Designing a minibinder against a lipoyl-binding domain-containing protein from Ignavibacteria

This site asks a binder to cover two differently shaped surfaces at once. One is a set of strands rich in aliphatic and aromatic side chains, and the other is a helix that mixes leucine and isoleucine with glutamine and arginine. The chemical problem is to shield the greasy parts from water without crowding them or leaving polar groups buried and unpaired. All structures and binding outcomes here are computed predictions, and none comes from an experiment.

The target sequence is MRKITDGRIISLSEFVITVDGKKKNIKIIDDAALILDGRKLNYEMHRISSENYLLKVEKKFFDLTAQKINGDVYSVTLNGSVFETVVRTNLQERASKIIEQQIIVQHKIEVRAPMPGMILKIKIRPGDHVEKGDSIIILEAMKMENDLHAPVSGTVTDVYVKKGNAVDKNARLLLIE

The starting binder, with 77 residues, is SEEEEIEALEELLEVLVEMMEELQKEEEEGEEGGESEEERARRRAILVRLAKAVMKALNDRLFGRNAFSAMMAAAAQ

Modelled complex:
């Protein structure tokens, strides 16, 4: 358990661990007690060799090894069974979620109407792949057909308009990922 | 000291997370009038790179605690 610094509690003892796709919350209280998903447990951990540990939790014993695979990923052998785990502190989990979400958002491009008009033709459907410059929608404005082109290459994920729809400037037309 | 380095890295990561959360909020509310998508993408890339570097530095310093936590979670299965 880390000391309180500058009137703030900084906890390096709180972890989110993913095992087989399920998240578990662990808060280490001290060298004899922890909280697992809100439940307080007593434990004893004894190192048997450089890689092997004997863990006692309440009245149960576990023969364990742990090996770092990559970054925050660990392989744990427990009584002959192998589990792949992802280990993060609560703060690292927040950071990781935002990074993952920003990667997804960064790759999504909205195509918007450059002017008011009527949708005459939609040349693509959700699921279609387009290349930058491909014709995707025909918009009638001022009795002229305007050929709208894909601003990026990618997959069309959503189409927000139908043939015959009237749209204003900047109306959302479709999403490319 | 090592403790002071860990605390500094954690404080830095907290600041980076707050900045990334703010950027995400800006993107959800649409574009602000003074910043292009290219400028936002550049800011995003810098923040992500720094956050990843800080997380790696923390993981290197917390290796034993991370391994311990992994073993405890597996035992809870």
């Amino acid at each position: 358990m880390r000391k309180i610094t500058d009137g703030r509690i900084i906890s390096l003892s709180e972890f989110v661990i993913t095992v087989d796709g399920k998240k578990k919350n662990i808060k280490i209280i001290d060298d004899a007690a922890l909280i697992l998903d809100g439940r307080k447990l007593n434990y004893e951990m004894h190192r048997i060799s450089s890689e092997n540990y004997l863990l006692k939790v309440e009245k149960k014993f576990f023969d364990l090894t742990a090996q770092k695979i990559n970054g925050d990923v660990y392989s744990v052998t427990l009584n002959g069974s192998v589990f792949e785990t992802v280990v993060r502190t609560n703060l690292q989990e927040r950071a990781s979620k935002i990074i993952e979400q920003q990667i997804i958002v960064q790759h999504k491009i909205e195509v918007r109407a450059p002017m008011p008009g009527m949708i005459l033709k939609i040349k693509i459907r959700p699921g279609d792949h387009v290349e930058k410059g491909d014709s995707i929608i025909i918009l009638e404005a001022m009795k002229m057909e305007n050929d709208l082109h894909a601003p990026v290459s990618g997959t069309v994920t959503d189409v927000y308009v139908k043939k015959g729809n009237a749209v204003d400037k900047n109306a959302r037309l479709l999403l490319i990922e | 000291s090592e403790e002071e380095e860990i605390e500094a890295l954690e404080e830095l990561l907290e600041v980076l997370v707050e900045m990334m959360e703010e950027l995400q909020k800006e993107e959800e509310e649409g574009e602000e009038g003074g910043e292009s998508e290219e400028e936002r993408a550049r800011r995003r890339a810098i923040l992500v790179r720094l956050a990843k570097a800080v997380m790696k530095a923390l993981n290197d310093r917390l290796f034993g605690r991370n391994a311990f936590s992994a073993m405890m979670a597996a035992a809870a299965q």

The binder's first helix lies mainly along the target helix that runs from Leu91 to Gln106. Its second helix passes the same target helix and continues onto the strands. Each candidate is made from the current lead, the best design so far, which at first is the starting binder.

Candidate 1. Methionine goes in place of the binder's Ala67, a second-helix residue that rests on the target's Tyr74. Carrying this mutation, the binder is predicted to improve in binding over the current lead. Met67 keeps the tyrosine contact and also reaches the target's Ala66 and Gln67. Nearby, the binder's Met72 picks up target Ile26, while its Ala76 loses target Leu36. The long, flexible side chain probably covers strand surface that a methyl group cannot reach. This candidate becomes the current lead.

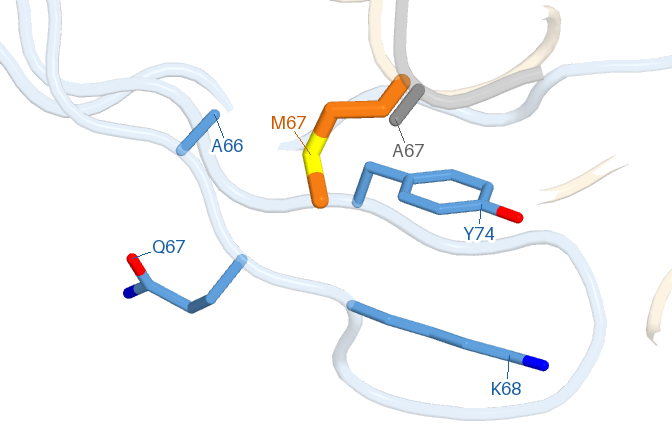
Methionine in place of binder Ala67, with the old side chain in gray, the new one in orange, and target residues Ala66, Gln67, Lys68 and Tyr74 in blue. These views use one predicted model apiece and draw its polar contacts as dashes; the text goes by what most predictions agree on, which may be fewer bonds.

Candidate 2. The binder takes methionine in place of Glu7, which has no steady target contact from the first helix, and alanine in place of Val48, which only grazes target Ile99 and Gln102 from the second. The pair seems to leave predicted affinity intact. Met7 lies against the target's Arg2, and Ala48 brushes the same residues as the valine. Both positions appear peripheral, and neither mutation is kept.

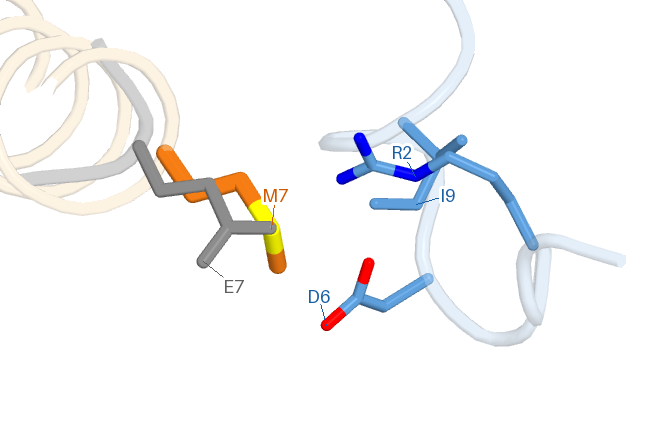
Methionine in place of binder Glu7, shown with target Arg2, Asp6 and Ile9.

Candidate 3. Asparagine goes in place of the binder's Glu10, which lies against target Leu12, and leucine in place of its Ser69, which sits on target Phe15 and Ile17. In this variant, the binder's modelled hold on the target is stronger. Asn10 stays on Leu12 and donates or accepts a hydrogen bond with target Ser11. Leu69 retains the serine's partners and extends to target Ile26, Ile28 and Val87, although a few contacts along the target helix fade. Leucine plausibly suits this nonpolar patch better than a hydroxyl does, but the new hydrogen bond may also help, and the credit cannot be divided. Both mutations join Met67 in the current lead.

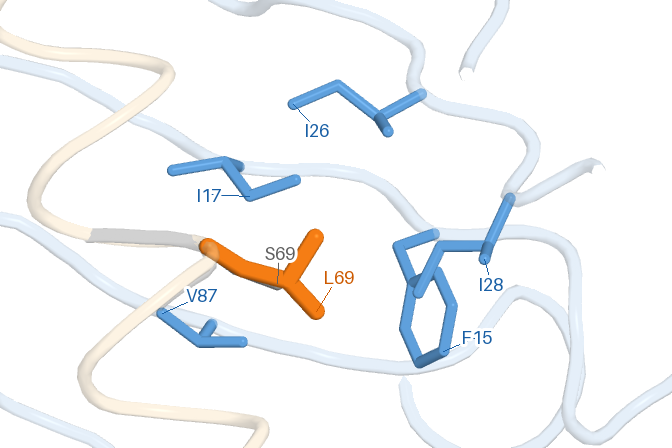
Leucine in place of binder Ser69, shown with target Phe15, Ile17, Ile26, Ile28 and Val87.

Candidate 4. The binder receives leucine in place of Met20, a first-helix residue touching target Ile98, and isoleucine in place of Val48, which in the current lead rests against target Ile99 and Gln102. Together they make it bind no differently in the prediction. Each new side chain has the same partners as the old, as might be expected when one hydrophobic residue replaces a similar one. The current lead stays.

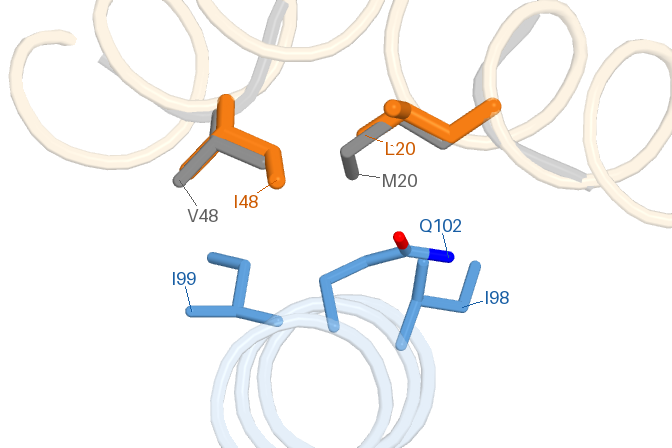
Leucine in place of binder Met20 and isoleucine in place of binder Val48, shown with target Ile98, Ile99 and Gln102.

Candidate 5. Lysine goes in place of the binder's Ala73, whose methyl group sits on Ile17 in the target's strands. Carrying it, the binder is predicted to bind far worse than the current lead. Lys73 runs past target Phe15 and Ile17 and hydrogen-bonds to the backbone of target Gly7 and Val86. Meanwhile, binder Asn10 loses target Ser11 and Leu12, and binder Asn66 loses its hydrogen bond to target Tyr74. A long, charged side chain in this close-fitting spot probably costs more in dehydration and displaced neighbours than its new bonds repay. The mutation is dropped.

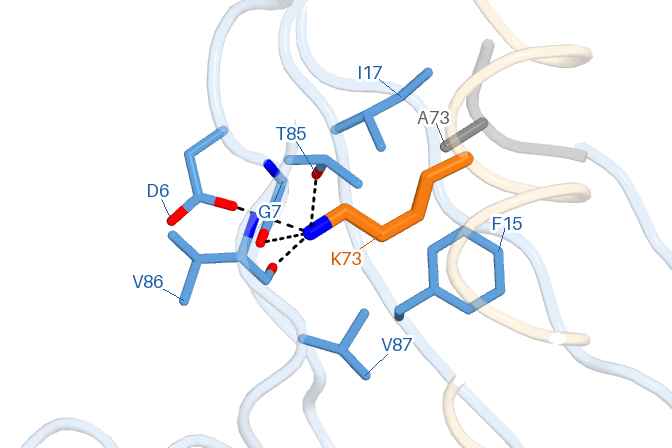
Lysine in place of binder Ala73, shown with target Asp6, Gly7, Phe15, Ile17, Thr85, Val86 and Val87.

Candidate 6. Asparagine goes in place of the binder's Leu13, which nestles from the first helix against target Leu91 and Gln92. The modelled complex appears much less stable than that of the current lead. Asn13 still touches Leu91 but no longer reaches Gln92. The two side chains are similar in size, so the likely cause is chemical: an amide gives up favorable contact with water and gains little beside a leucine. Asparagine is also a poorer helix former. Leu13 stays.

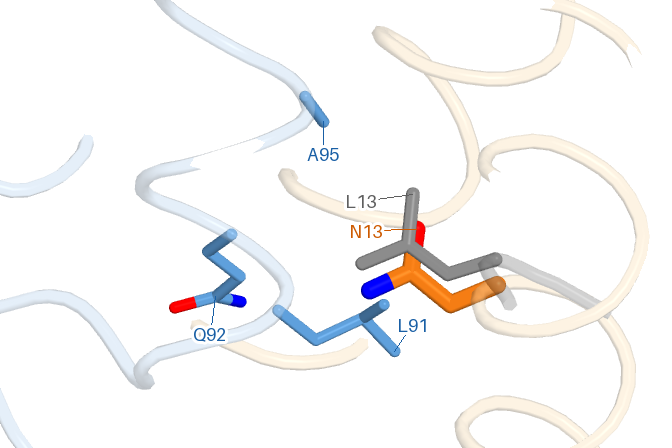
Asparagine in place of binder Leu13, shown with target Leu91, Gln92 and Ala95.

Candidate 7. The binder takes aspartate in place of Met20, which touches target Ile98, and asparagine in place of Ala51, a second-helix residue that scarcely meets target Ile99. With both, it is predicted to be impaired in binding relative to the current lead. Asp20 now lies on Ile98 and Asn51 on Ile99. Despite some added contacts elsewhere, the hydrogen bonds from binder Asn10 to target Ser11 and from binder Gln24 to target Gln101 disappear. Pressing charged or polar groups onto isoleucines is a plausible cause, though either mutation could be responsible. Both are discarded.

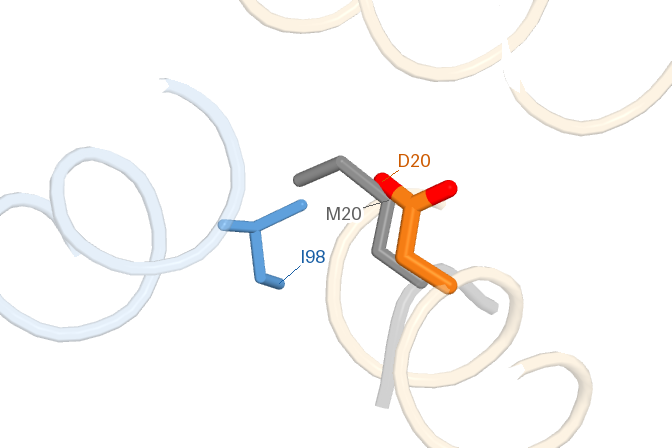
Aspartate in place of binder Met20, shown with target Ile98.

Candidate 8. Tyrosine goes in place of the binder's Phe63, a second-helix residue lying against target Lys68 and Tyr74. This seems to leave computed affinity intact. The new ring keeps both partners, and its hydroxyl finds no hydrogen bond to the target, so it probably adds little. The current lead keeps phenylalanine.

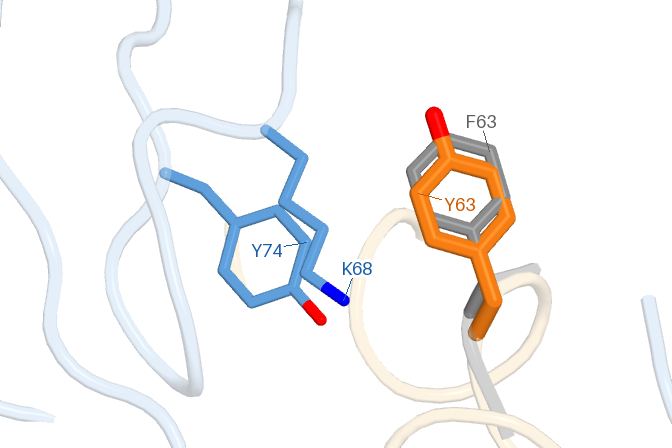
Tyrosine in place of binder Phe63, shown with target Lys68 and Tyr74.

Candidate 9. Isoleucine again goes in place of the binder's Val48, beside target Ile99 and Gln102, now with aspartate in place of its Asn59, which hydrogen-bonds to target Gln92. In this variant, the binder's predicted hold is essentially unchanged. Ile48 keeps the valine's contacts. Asp59 preserves the hydrogen bond and touches Gly71 in a target loop, but it also sits near the like charge of target Asp72. Neither mutation is carried forward.

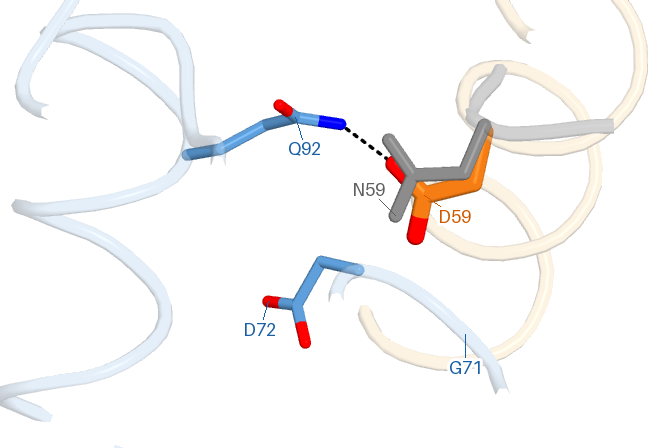
Aspartate in place of binder Asn59, shown with target Gly71, Asp72 and Gln92.

Candidate 10. Aspartate in place of the binder's Asn59, the partner of target Gln92, is now the only mutation. The binder is expected to bind no differently from the current lead. The hydrogen bond again survives, and Asp59 rests against target Gly71 and Asp72. Any repulsion may be softened by water or offset by the added contact. This result also suggests that Ile48 hides no sizeable effect in the previous candidate. Asn59 is retained.

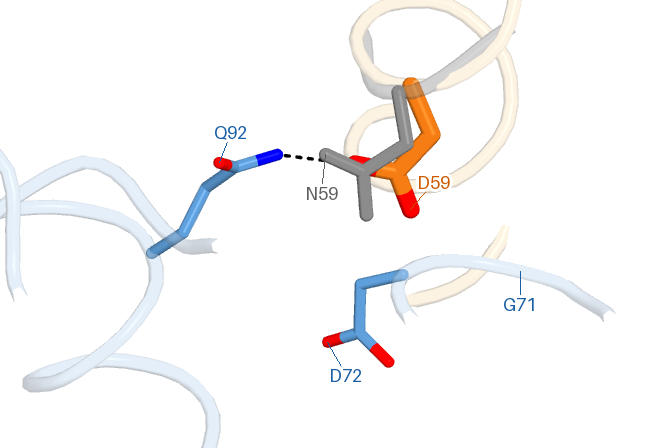
Aspartate in place of binder Asn59 as a single mutation, shown with target Gly71, Asp72 and Gln92.

Candidate 11. The binder gets alanine in place of Met20, on target Ile98, and valine in place of Ala76, which touches target Lys24 from the end of the second helix. Carrying these, it is predicted to bind like the current lead. Ala20 still meets Ile98. Val76 reaches target Leu36, Leu41 and Val57, and a backbone hydrogen bond forms with target Lys24. A gain at one position could mask a loss at the other, or both could matter little. The current lead stands.

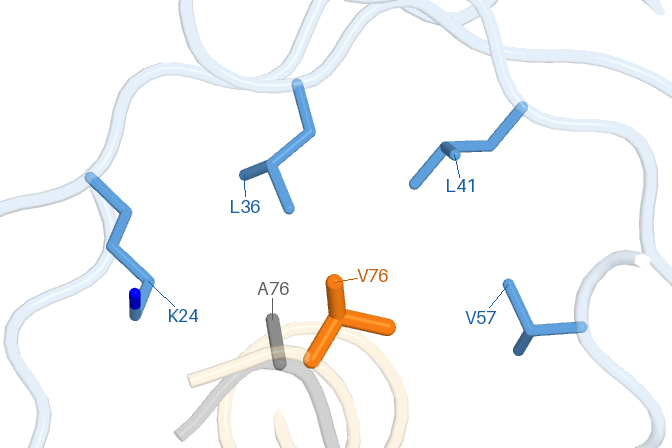
Valine in place of binder Ala76, shown with target Lys24, Leu36, Leu41 and Val57.

Candidate 12. Tyrosine goes in place of the binder's Arg44, which hydrogen-bonds from the second helix to target Gln102, and leucine in place of its Phe63, against target Lys68 and Tyr74. The computed complex appears about as stable as that of the current lead. Tyr44 trades the hydrogen bond for packing against target Ile98 and Gln102, while Leu63 keeps only Lys68. Apparently the lost interactions are minor or replaceable. Neither mutation is adopted.

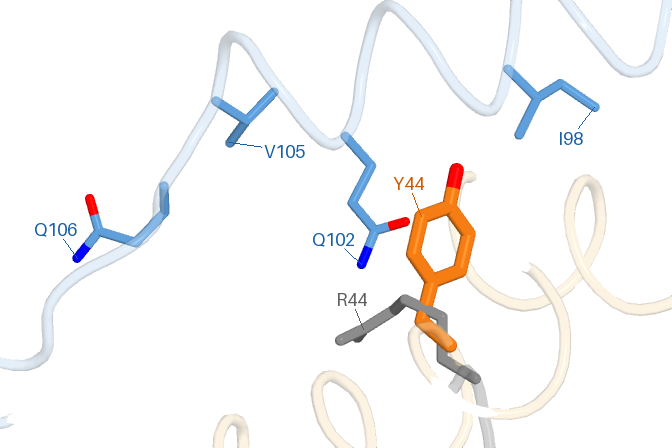
Tyrosine in place of binder Arg44, shown with target Ile98, Gln102, Val105 and Gln106.

Candidate 13. Valine goes in place of the binder's Asn66, which touches target Tyr74 and Val87 and hydrogen-bonds to the tyrosine. Phenylalanine goes in place of its Leu69, in the patch formed by target Phe15, Ile17, Ile26, Ile28 and Val87. With this pair, the binder is greatly impaired in predicted binding. Val66 keeps both neighbours but cannot make the hydrogen bond, and Phe69 loses Val87. Other contacts rearrange, and the salt bridge from binder Asp60 to target Lys68 breaks. The rigid ring may shift the helix, or the missing hydrogen bond may loosen it, and this pair cannot tell us which. Both mutations are rejected.

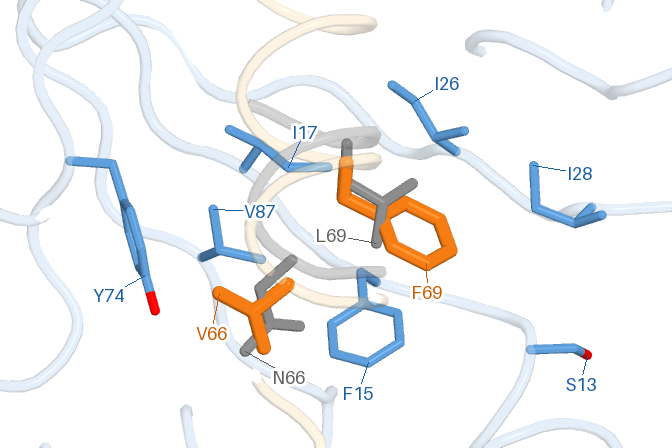
Valine in place of binder Asn66 and phenylalanine in place of binder Leu69, shown with target Ser13, Phe15, Ile17, Ile26, Ile28, Tyr74 and Val87.

Candidate 14. The binder takes glutamate in place of Gln24, which hydrogen-bonds from the first helix to target Gln101, and glutamine in place of Phe63, beside target Lys68 and Tyr74. These seem to leave modelled affinity intact. Glu24 only skims target Ile98 and Gln101, and Gln63 touches just Lys68. Neither the old hydrogen bond nor the aromatic ring looks essential. The current lead is unchanged.

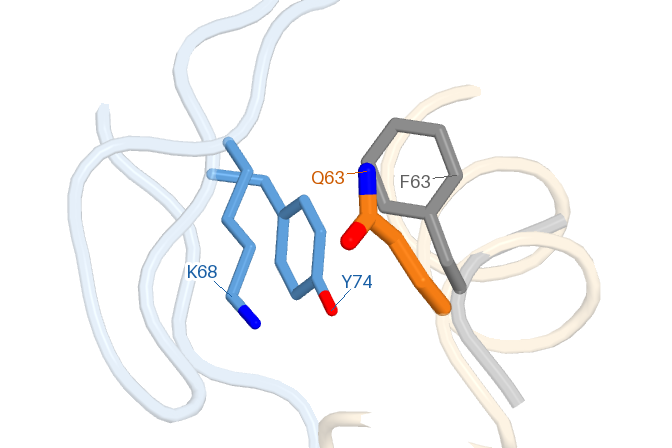
Glutamine in place of binder Phe63, shown with target Lys68 and Tyr74.

Candidate 15. Alanine returns in place of the binder's Met67, which in the current lead contacts target Tyr53, Ala66 and Tyr74, and valine goes in place of its Leu69, on the patch around target Phe15 and Ile17. In this variant, the predicted hold is about the same. Ala67 touches only Tyr74, while Val69 keeps target Phe15, Ile17 and Val87 but gives up Ile26 and Ile28. The contacts do not explain why so much packing can go at no evident cost. Met67 is apparently dispensable in this setting, despite its earlier benefit. The current lead stays.

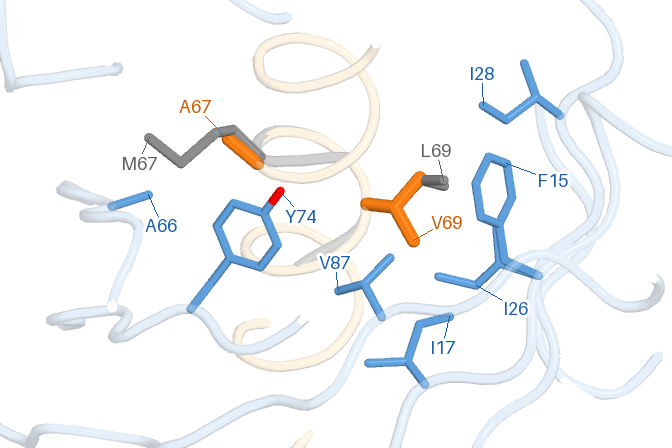
Alanine in place of binder Met67 and valine in place of binder Leu69, shown with target Phe15, Ile17, Ile26, Ile28, Ala66, Tyr74 and Val87.

The best design overall is candidate 3, which carries Asn10, Met67 and Leu69 and is predicted to bind far better than the starting binder, with a confidently modelled interface.

Its sequence is SEEEEIEALNELLEVLVEMMEELQKEEEEGEEGGESEEERARRRAILVRLAKAVMKALNDRLFGRNMFLAMMAAAAQ

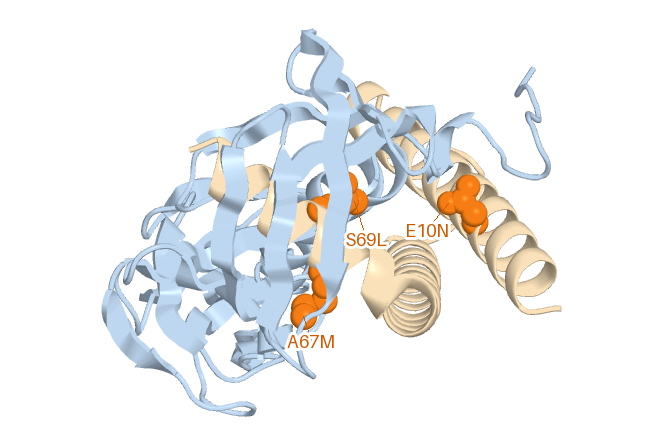
The whole final complex, with the target in pale blue, the binder in pale orange and the side chains that differ from the start as orange spheres.

On the target's strands, the predictions favor nonpolar side chains of well-matched size. Binder position 69 accommodates leucine or valine against target Phe15 and Ile17, and position 73 prefers alanine to lysine. Methionine at binder position 67 can help beside target Tyr74. The binder's Phe68, Met71 and Met72 also pack extensively on the strands, though no mutation tests them.

Along the target helix, the predictions favor leucine at binder position 13, against target Leu91, and a nonpolar residue at position 20, where methionine, leucine and alanine all appear in designs of similar standing. Among the binder's polar residues, Asn10 beside target Ser11 and Asn66 beside target Tyr74 are worth keeping, although neither is tested alone. Binder positions 7, 24, 44, 48, 59, 63 and 76 tolerate the replacements tried.

The binder changes that the predictions disfavor are lysine at 73, asparagine at 13, aspartate at 20 together with asparagine at 51, and valine at 66 together with phenylalanine at 69. Overall, they favor covering the target's hydrophobic surfaces while keeping charges, unpaired amides and possibly excess bulk out of the closest contacts.